Reading a minibinder interface through its mutants

The target is a type II toxin-antitoxin system RelE/ParE family toxin from Streptomyces.

Target sequence: MRYTLIWANDTARKLRELRQRDGNAVKPFHDAINGLVRDPRPSAAVRMGGTTSYRLHIGKYRALYEISDSKVSVTVLMIGNTPVR

Starting minibinder sequence: HVTPEERAEADTVAADIIFIIWNMLRKSKSKKTRNKVINPLKNLLKRPVSKRMREILRELLYLVQEKRIDEALRVIVEALKEYGMGDAVAD

Backbone model:
Amino acid sequence: MRYTLIWANDTARKLRELRQRDGNAVKPFHDAINGLVRDPRPSAAVRMGGTTSYRLHIGKYRALYEISDSKVSVTVLMIGNTPVR
Amino acid sequence: HVTPEERAEADTVAADIIFIIWNMLRKSKSKKTRNKVINPLKNLLKRPVSKRMREILRELLYLVQEKRIDEALRVIVEALKEYGMGDAVAD
Repeated sequence: MRYTLIWANDTARKLRELRQRDGNAVKPFHDAINGLVRDPRPSAAVRMGGTTSYRLHIGKYRALYEISDSKVSVTVLMIGNTPVR
Repeated sequence: HVTPEERAEADTVAADIIFIIWNMLRKSKSKKTRNKVINPLKNLLKRPVSKRMREILRELLYLVQEKRIDEALRVIVEALKEYGMGDAVAD
């Protein structure tokens, strides 16, 4: 079963800008997001605090996304850097 | 004893969860949605977050319980700007 990948909150444009700036680090992150269409709950994803949303962290980047099994869709809500500590 | 690294991680997780809460509350202010966000906020208050994040979370919990959702949304936006996520809520 393949999920439809939806890019909310201008995340497609934001990811494109990140690829231009940091393509080596962003490519595996982008590939992992695309992989959600085949597996929306990969082992690398963590369910966020009793919500239906998930966090996918690859390298120095993270995505927040929501799964709708009824709509067979994954919606990317936010992408960003992991803050420096 | 909580290390600075553990506190920073707790704050990062809290910022991500309040973004999810913002996204839920901007779509619906219903009693069902309000009830869904209360326990996540209470659970975040049990984590070793910074003093500043704890103040934000307490205010959010109070505002949601009081049905003051527009104020809660504004508090979240300002907190996310403070935590480097302003682009995520610019719209």

Every structure here is a prediction, and every outcome is computed from those structures rather than measured.

1. The binder mutation I20N is predicted to destabilize the complex severely. In the starting design, our first reference, I20 on helix 1 rests against target M48, T51 and S53. With asparagine there, the binder cannot be placed reliably, which suggests that this patch needs a nonpolar surface that an amide does not supply.

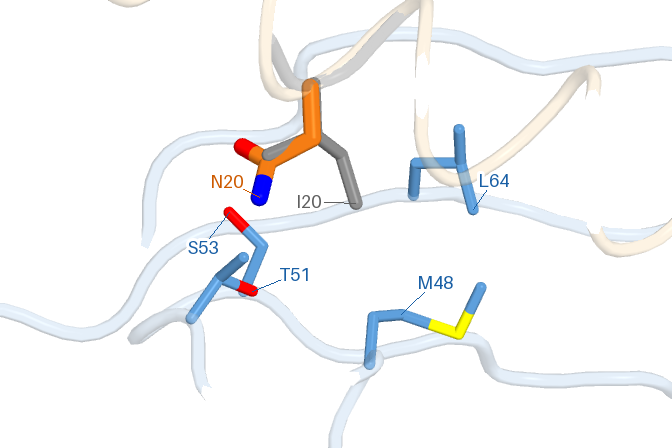
I20N laid onto the reference pose, with the old side chain in gray, the new one in orange, and target M48, T51, S53 and L64 in blue. Throughout, dashed lines are the polar contacts of just the one model drawn; some don't hold up in repeat predictions, and the text doesn't count them.

2. E6Q/D91N ranks higher and becomes the reference. Binder position 6 on helix 1 has no lasting contact before or after, and loop position 91 gives up a marginal one with target N9. Binder T12 now meets target R62, while hydrogen bonds from binder R26 to target N9 and from the binder's D87 backbone to target K14 disappear. Both mutations remove a negative charge, but neither is tested alone, and the contacts do not explain the gain.

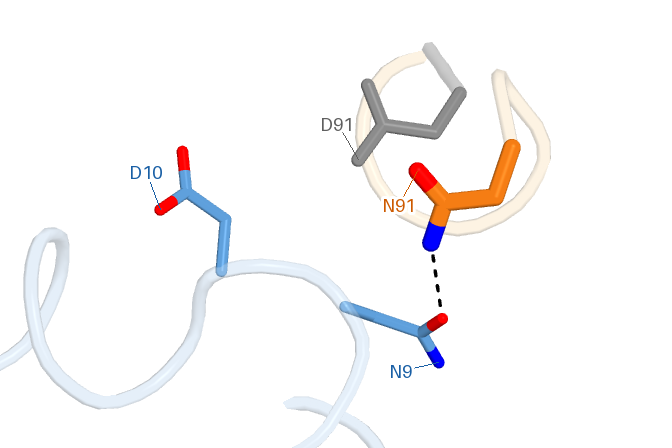
D91N, shown with target N9 and D10.

3. D16S/D87N brings a large predicted loss. Binder D16 on helix 1 forms salt bridges with target R55 and R62 and lies against R62 and L64, whereas binder D87 on helix 5 only grazes target K14. The mutant has no dependable binding geometry. Removing the charge beside the arginines is the likelier cause, though the pair does not isolate it.

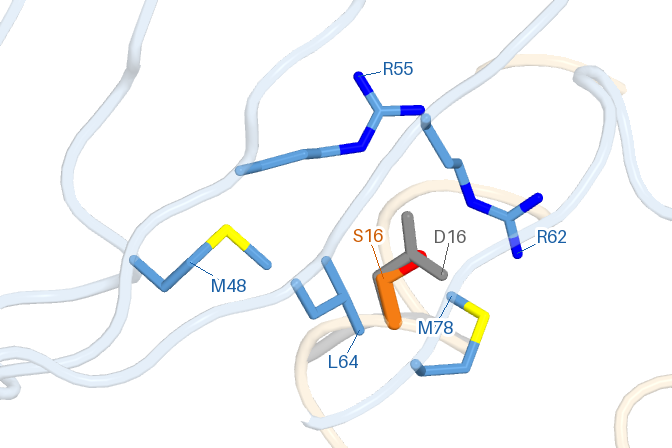
D16S laid onto the reference pose, with target M48, R55, R62, L64 and M78.

4. P40I leaves the ranking essentially unchanged and is not kept. The proline on binder helix 2 brushes target G49, and isoleucine brushes G49 and T51. Such glancing contacts presumably bury too little surface to matter.

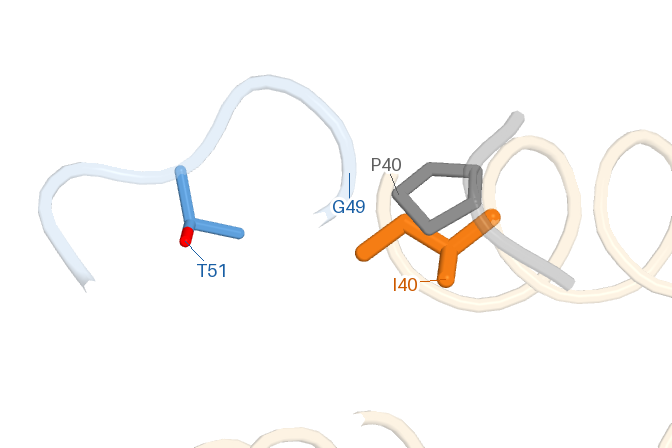
P40I beside target G49 and T51.

5. With D16E/P40T, the modelled interface deteriorates sharply. No convincing pose remains, so neither the salt bridges of binder D16 nor the light touch of binder P40 has a clear replacement. Glutamate keeps the charge but adds a methylene, hinting that reach matters too, although P40T may contribute.

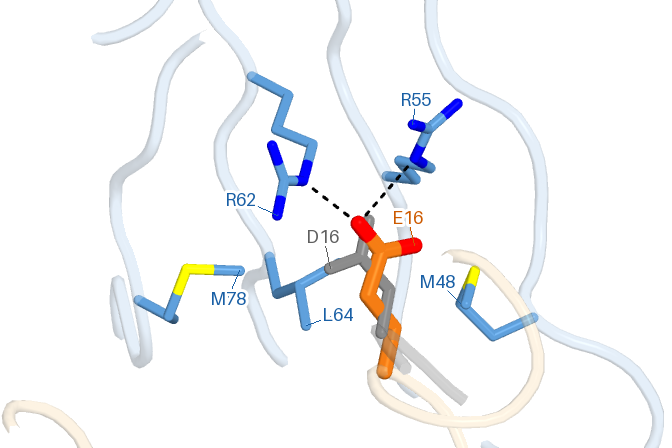
D16E among target M48, R55, R62, L64 and M78.

6. I17Y is predicted to stabilize the complex and joins E6Q/D91N in the reference. Isoleucine at this helix 1 position leans on target M48. Tyrosine preserves that contact and adds a hydrogen bond to the backbone of target G49. Its ring plausibly suits the methionine while carrying a hydroxyl far enough to reach the loop's main chain.

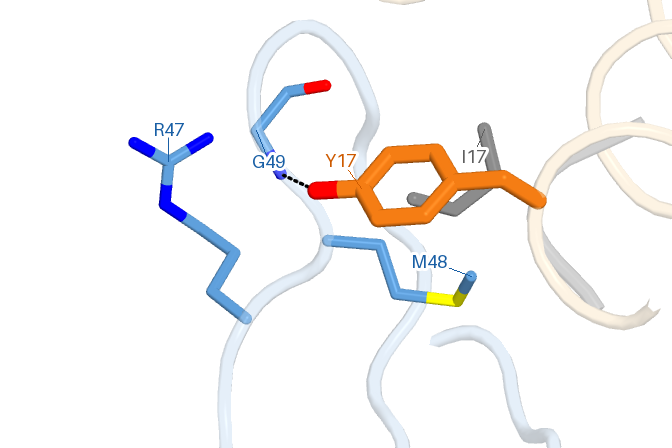
I17Y next to target R47, M48 and G49.

7. D16V ranks far lower. Where aspartate engages target R55, R62 and L64, valine leaves the binder without a trustworthy placement. This single mutation isolates position 16: a branched hydrocarbon offers the arginines neither charge nor hydrogen bonds, which probably accounts for the loss.

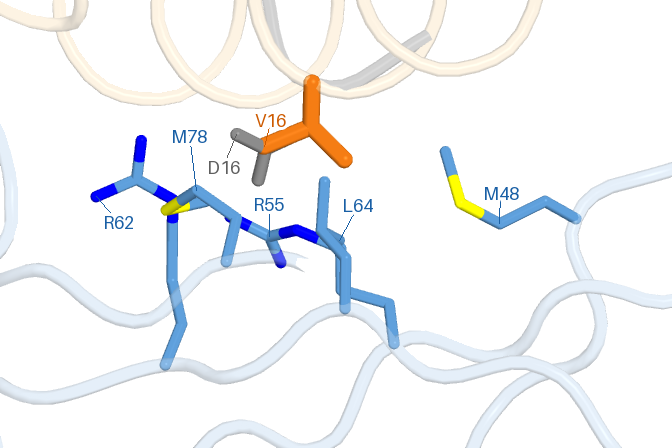
D16V laid onto the reference pose, with target M48, R55, R62, L64 and M78.

8. V13I/V49I is level with the reference, which stays. Either side chain at helix 1 position 13 only skims target R55, and binder loop position 49 has no stable partner. The salt bridge from binder E9 to target R55 and the contact of binder Y83 with target R85 drop out at no evident cost.

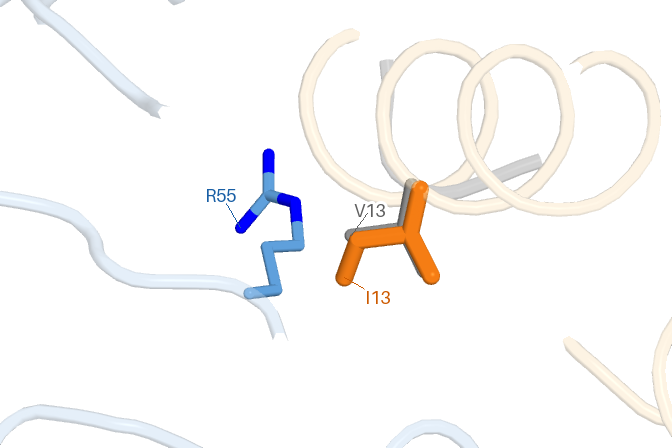
V13I near target R55.

9. Y17L/F19A is far inferior by the score. Leucine still touches target M48 but cannot make the hydrogen bond to G49. Binder F19 on helix 1 covers target strand residues L64, L77 and M78, while alanine scarcely reaches L64. Uncovering this hydrophobic patch is probably costly, but the two effects cannot be separated. A new salt bridge from binder D87 to target K14 does not compensate.

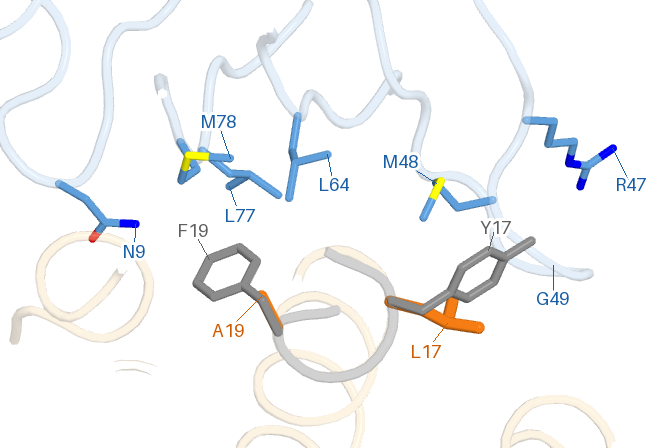
Y17L/F19A with target N9, R47, M48, G49, L64, L77 and M78.

10. D16L/E82D is predicted to destabilize the complex greatly. Leucine lies against target R55 and M78 without the aspartate's salt bridges, and shortening binder E82 on helix 4 ends a faint contact with target R85. Among other rearrangements, binder E9 switches from target R55 to R62, and binder D87 pairs with target R13. These ion pairs apparently cannot replace those at position 16.

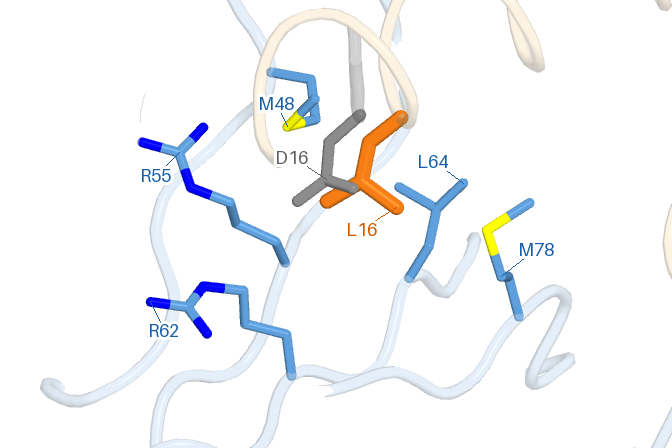
D16L among target M48, R55, R62, L64 and M78.

11. A large predicted loss follows D16T/I20Q. In the reference, binder D16 pairs with the arginines and binder I20 contacts target M48, T51, S53 and L64; the mutant cannot be positioned with any certainty. Threonine removes a charge and glutamine makes a hydrophobic position polar, so either could be responsible.

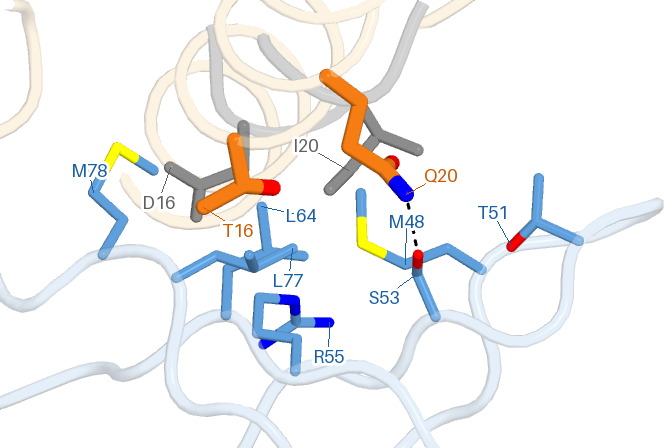
D16T/I20Q with target M48, T51, S53, R55, L64, L77 and M78.

12. Under D16F, the modelled interface deteriorates badly. The ring touches target R55, R62, A63, L64 and M78, but the aspartate's salt bridges are gone and the binder shifts. Binder I20 leaves target T51, and binder R47 approaches the like-charged target R55. Broader packing seems a poor exchange for charge complementarity.

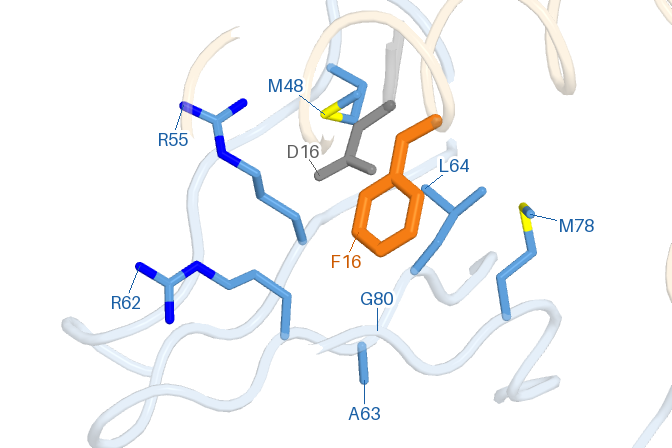
D16F with target M48, R55, R62, A63, L64, M78 and G80.

13. V13S/I20H ranks lower. Serine, like valine, hardly meets target R55. Histidine holds on to target M48 and T51 but loses S53 and L64, while binder A88 replaces F19 against target M78. A flat, polar imidazole may fit less well than an aliphatic side chain, though V13S could share the blame.

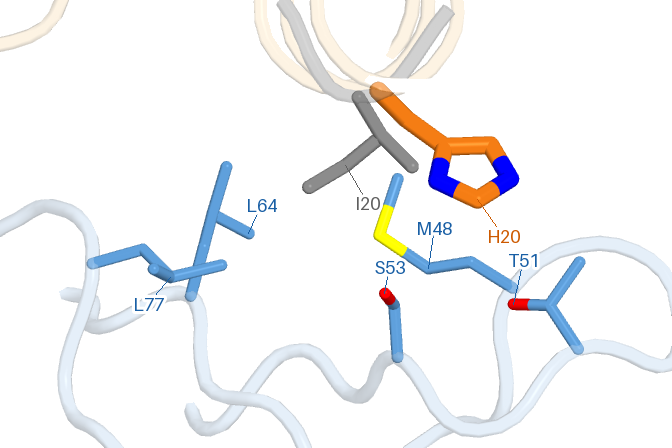
I20H facing target M48, T51, S53, L64 and L77.

14. E9N/D16E falls far below the reference by the score. Asparagine at helix 1 position 9 forfeits the salt bridge to target R55. Binder E16 still pairs with target R55 and R62, but binder T12 loses R62, and binder K27 gains a salt bridge to target E66. Ion pairs at position 16 thus do not guarantee a good rank; the longer side chain may disturb the fit.

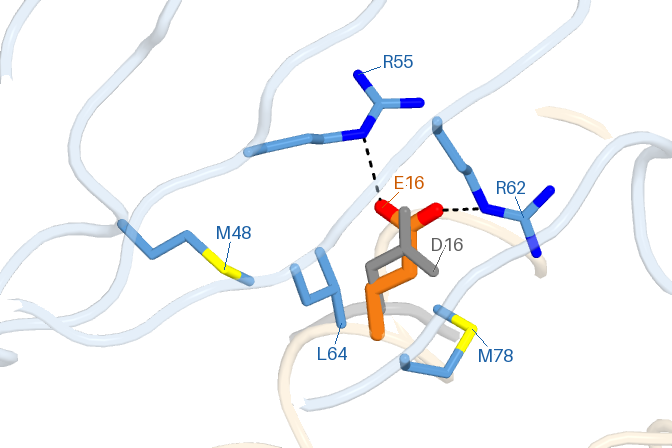
D16E beside target M48, R55, R62, L64 and M78.

15. A10L produces no appreciable predicted change and is set aside. Neither alanine nor leucine at this helix 1 position engages the target, so the extra hydrophobic surface has no partner there. Binder Y83 again parts from target R85 without apparent penalty.

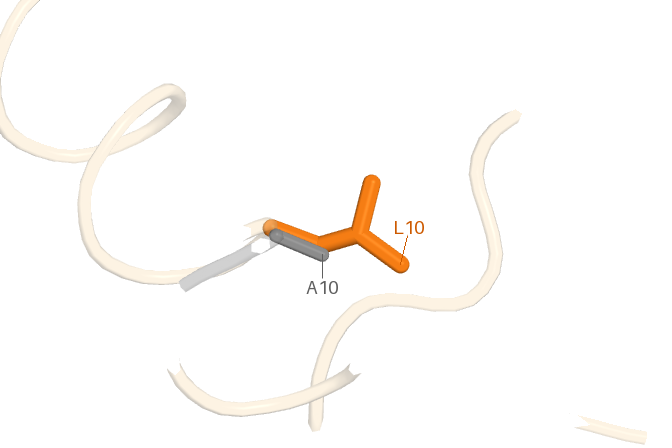
A10L, with no target residue near enough to draw.

16. I20V ranks alongside the reference, which retains isoleucine. Valine keeps target M48, T51 and S53 but falls short of L64. Binder Y17 gains target T51 and binder P40 gains target G50, while binder Y83 loses target R85. Position 20 appears to tolerate a smaller side chain that remains branched and nonpolar.

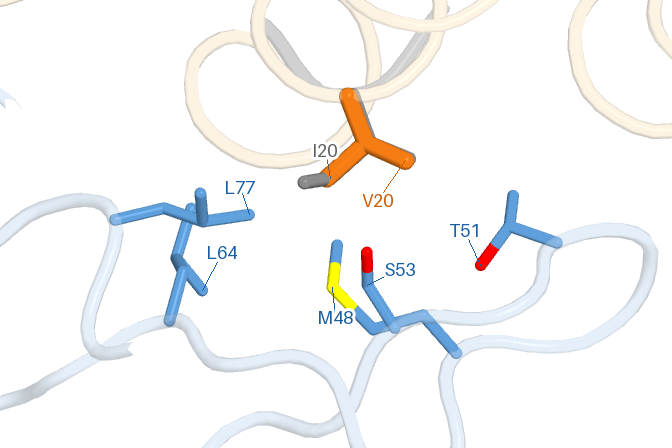
I20V facing target M48, T51, S53, L64 and L77.

17. V13D/D16E gives a steep predicted loss. Both new carboxylates form salt bridges with target R55 and R62, where binder V13 had only a fleeting contact. However, binder E9, T12 and I20 lose target R55, R62 and L64, respectively. The crowded acids may compete for the arginines. Every mutant containing D16E fares much worse, which implicates side-chain length, although it never appears alone.

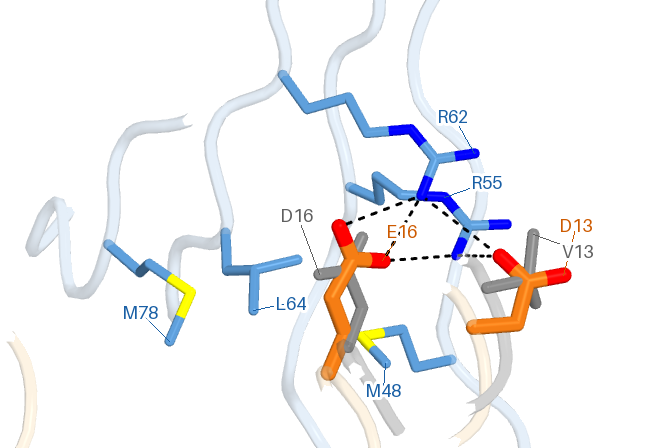
V13D/D16E with target M48, R55, R62, L64 and M78.

18. K29R is neutral by the score and is not carried forward. This binder loop position keeps its positive charge, and neither side chain makes a persistent contact with the target.

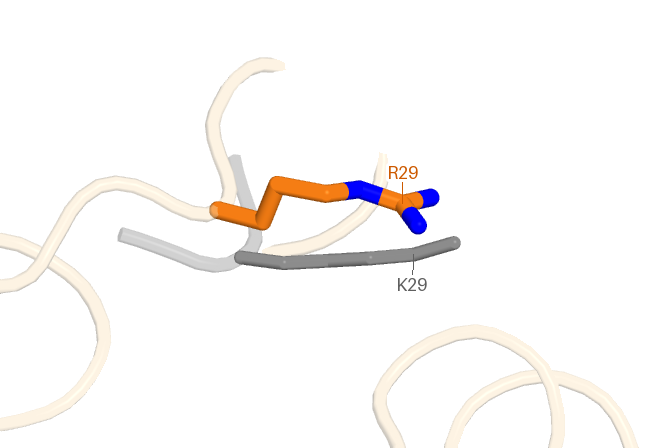
K29R, with no target residue close enough to show.

19. With N23R/P40I, the modelled interface improves, and both mutations enter the reference. Binder N23 on helix 1 only grazes target E66, whereas arginine forms a salt bridge with it and lies against target L77. Binder I40 settles on target G50, binder Y17 gains target T51, and binder E82 pairs with target R85. The arginine's length and charge offer a likely explanation, but P40I was neutral alone only before Y17 was present, so it may contribute here.

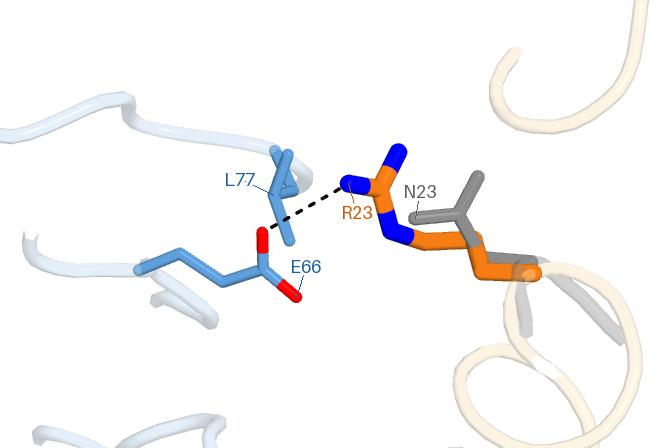
N23R beside target E66 and L77.

The best design overall is mutant 19, which carries E6Q/I17Y/N23R/P40I/D91N. It ranks far above the start, and its interface is predicted with confidence.

Final sequence: HVTPEQRAEADTVAADYIFIIWRMLRKSKSKKTRNKVINILKNLLKRPVSKRMREILRELLYLVQEKRIDEALRVIVEALKEYGMGDAVAN

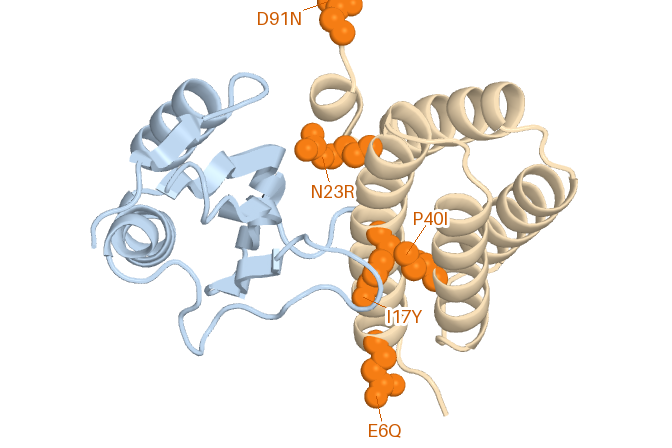
The final complex, with the target in pale blue, the binder in pale orange, and side chains that differ from the start as orange spheres.

The predictions favor a binder whose helix 1 matches the target's charged and hydrophobic patches in turn. The clearest preference is for aspartate at binder position 16, facing target R55 and R62. Position 20 is best filled by isoleucine or valine against target M48, T51 and S53, and position 17 by tyrosine, which reaches target M48 and the G49 backbone. On the evidence of paired mutations, the predictions also favor a large hydrophobic residue such as phenylalanine at 19, over target L64, L77 and M78, and arginine at 23, toward target E66, together with isoleucine at 40.

They disfavor neutral or longer side chains at binder position 16, polar ones at 20, and trimming 17 and 19 together. The mutations tried at positions 10, 29 and 49, which lack target contact, make little difference. New salt bridges elsewhere do not rescue a design in which the central helix has lost its predicted fit.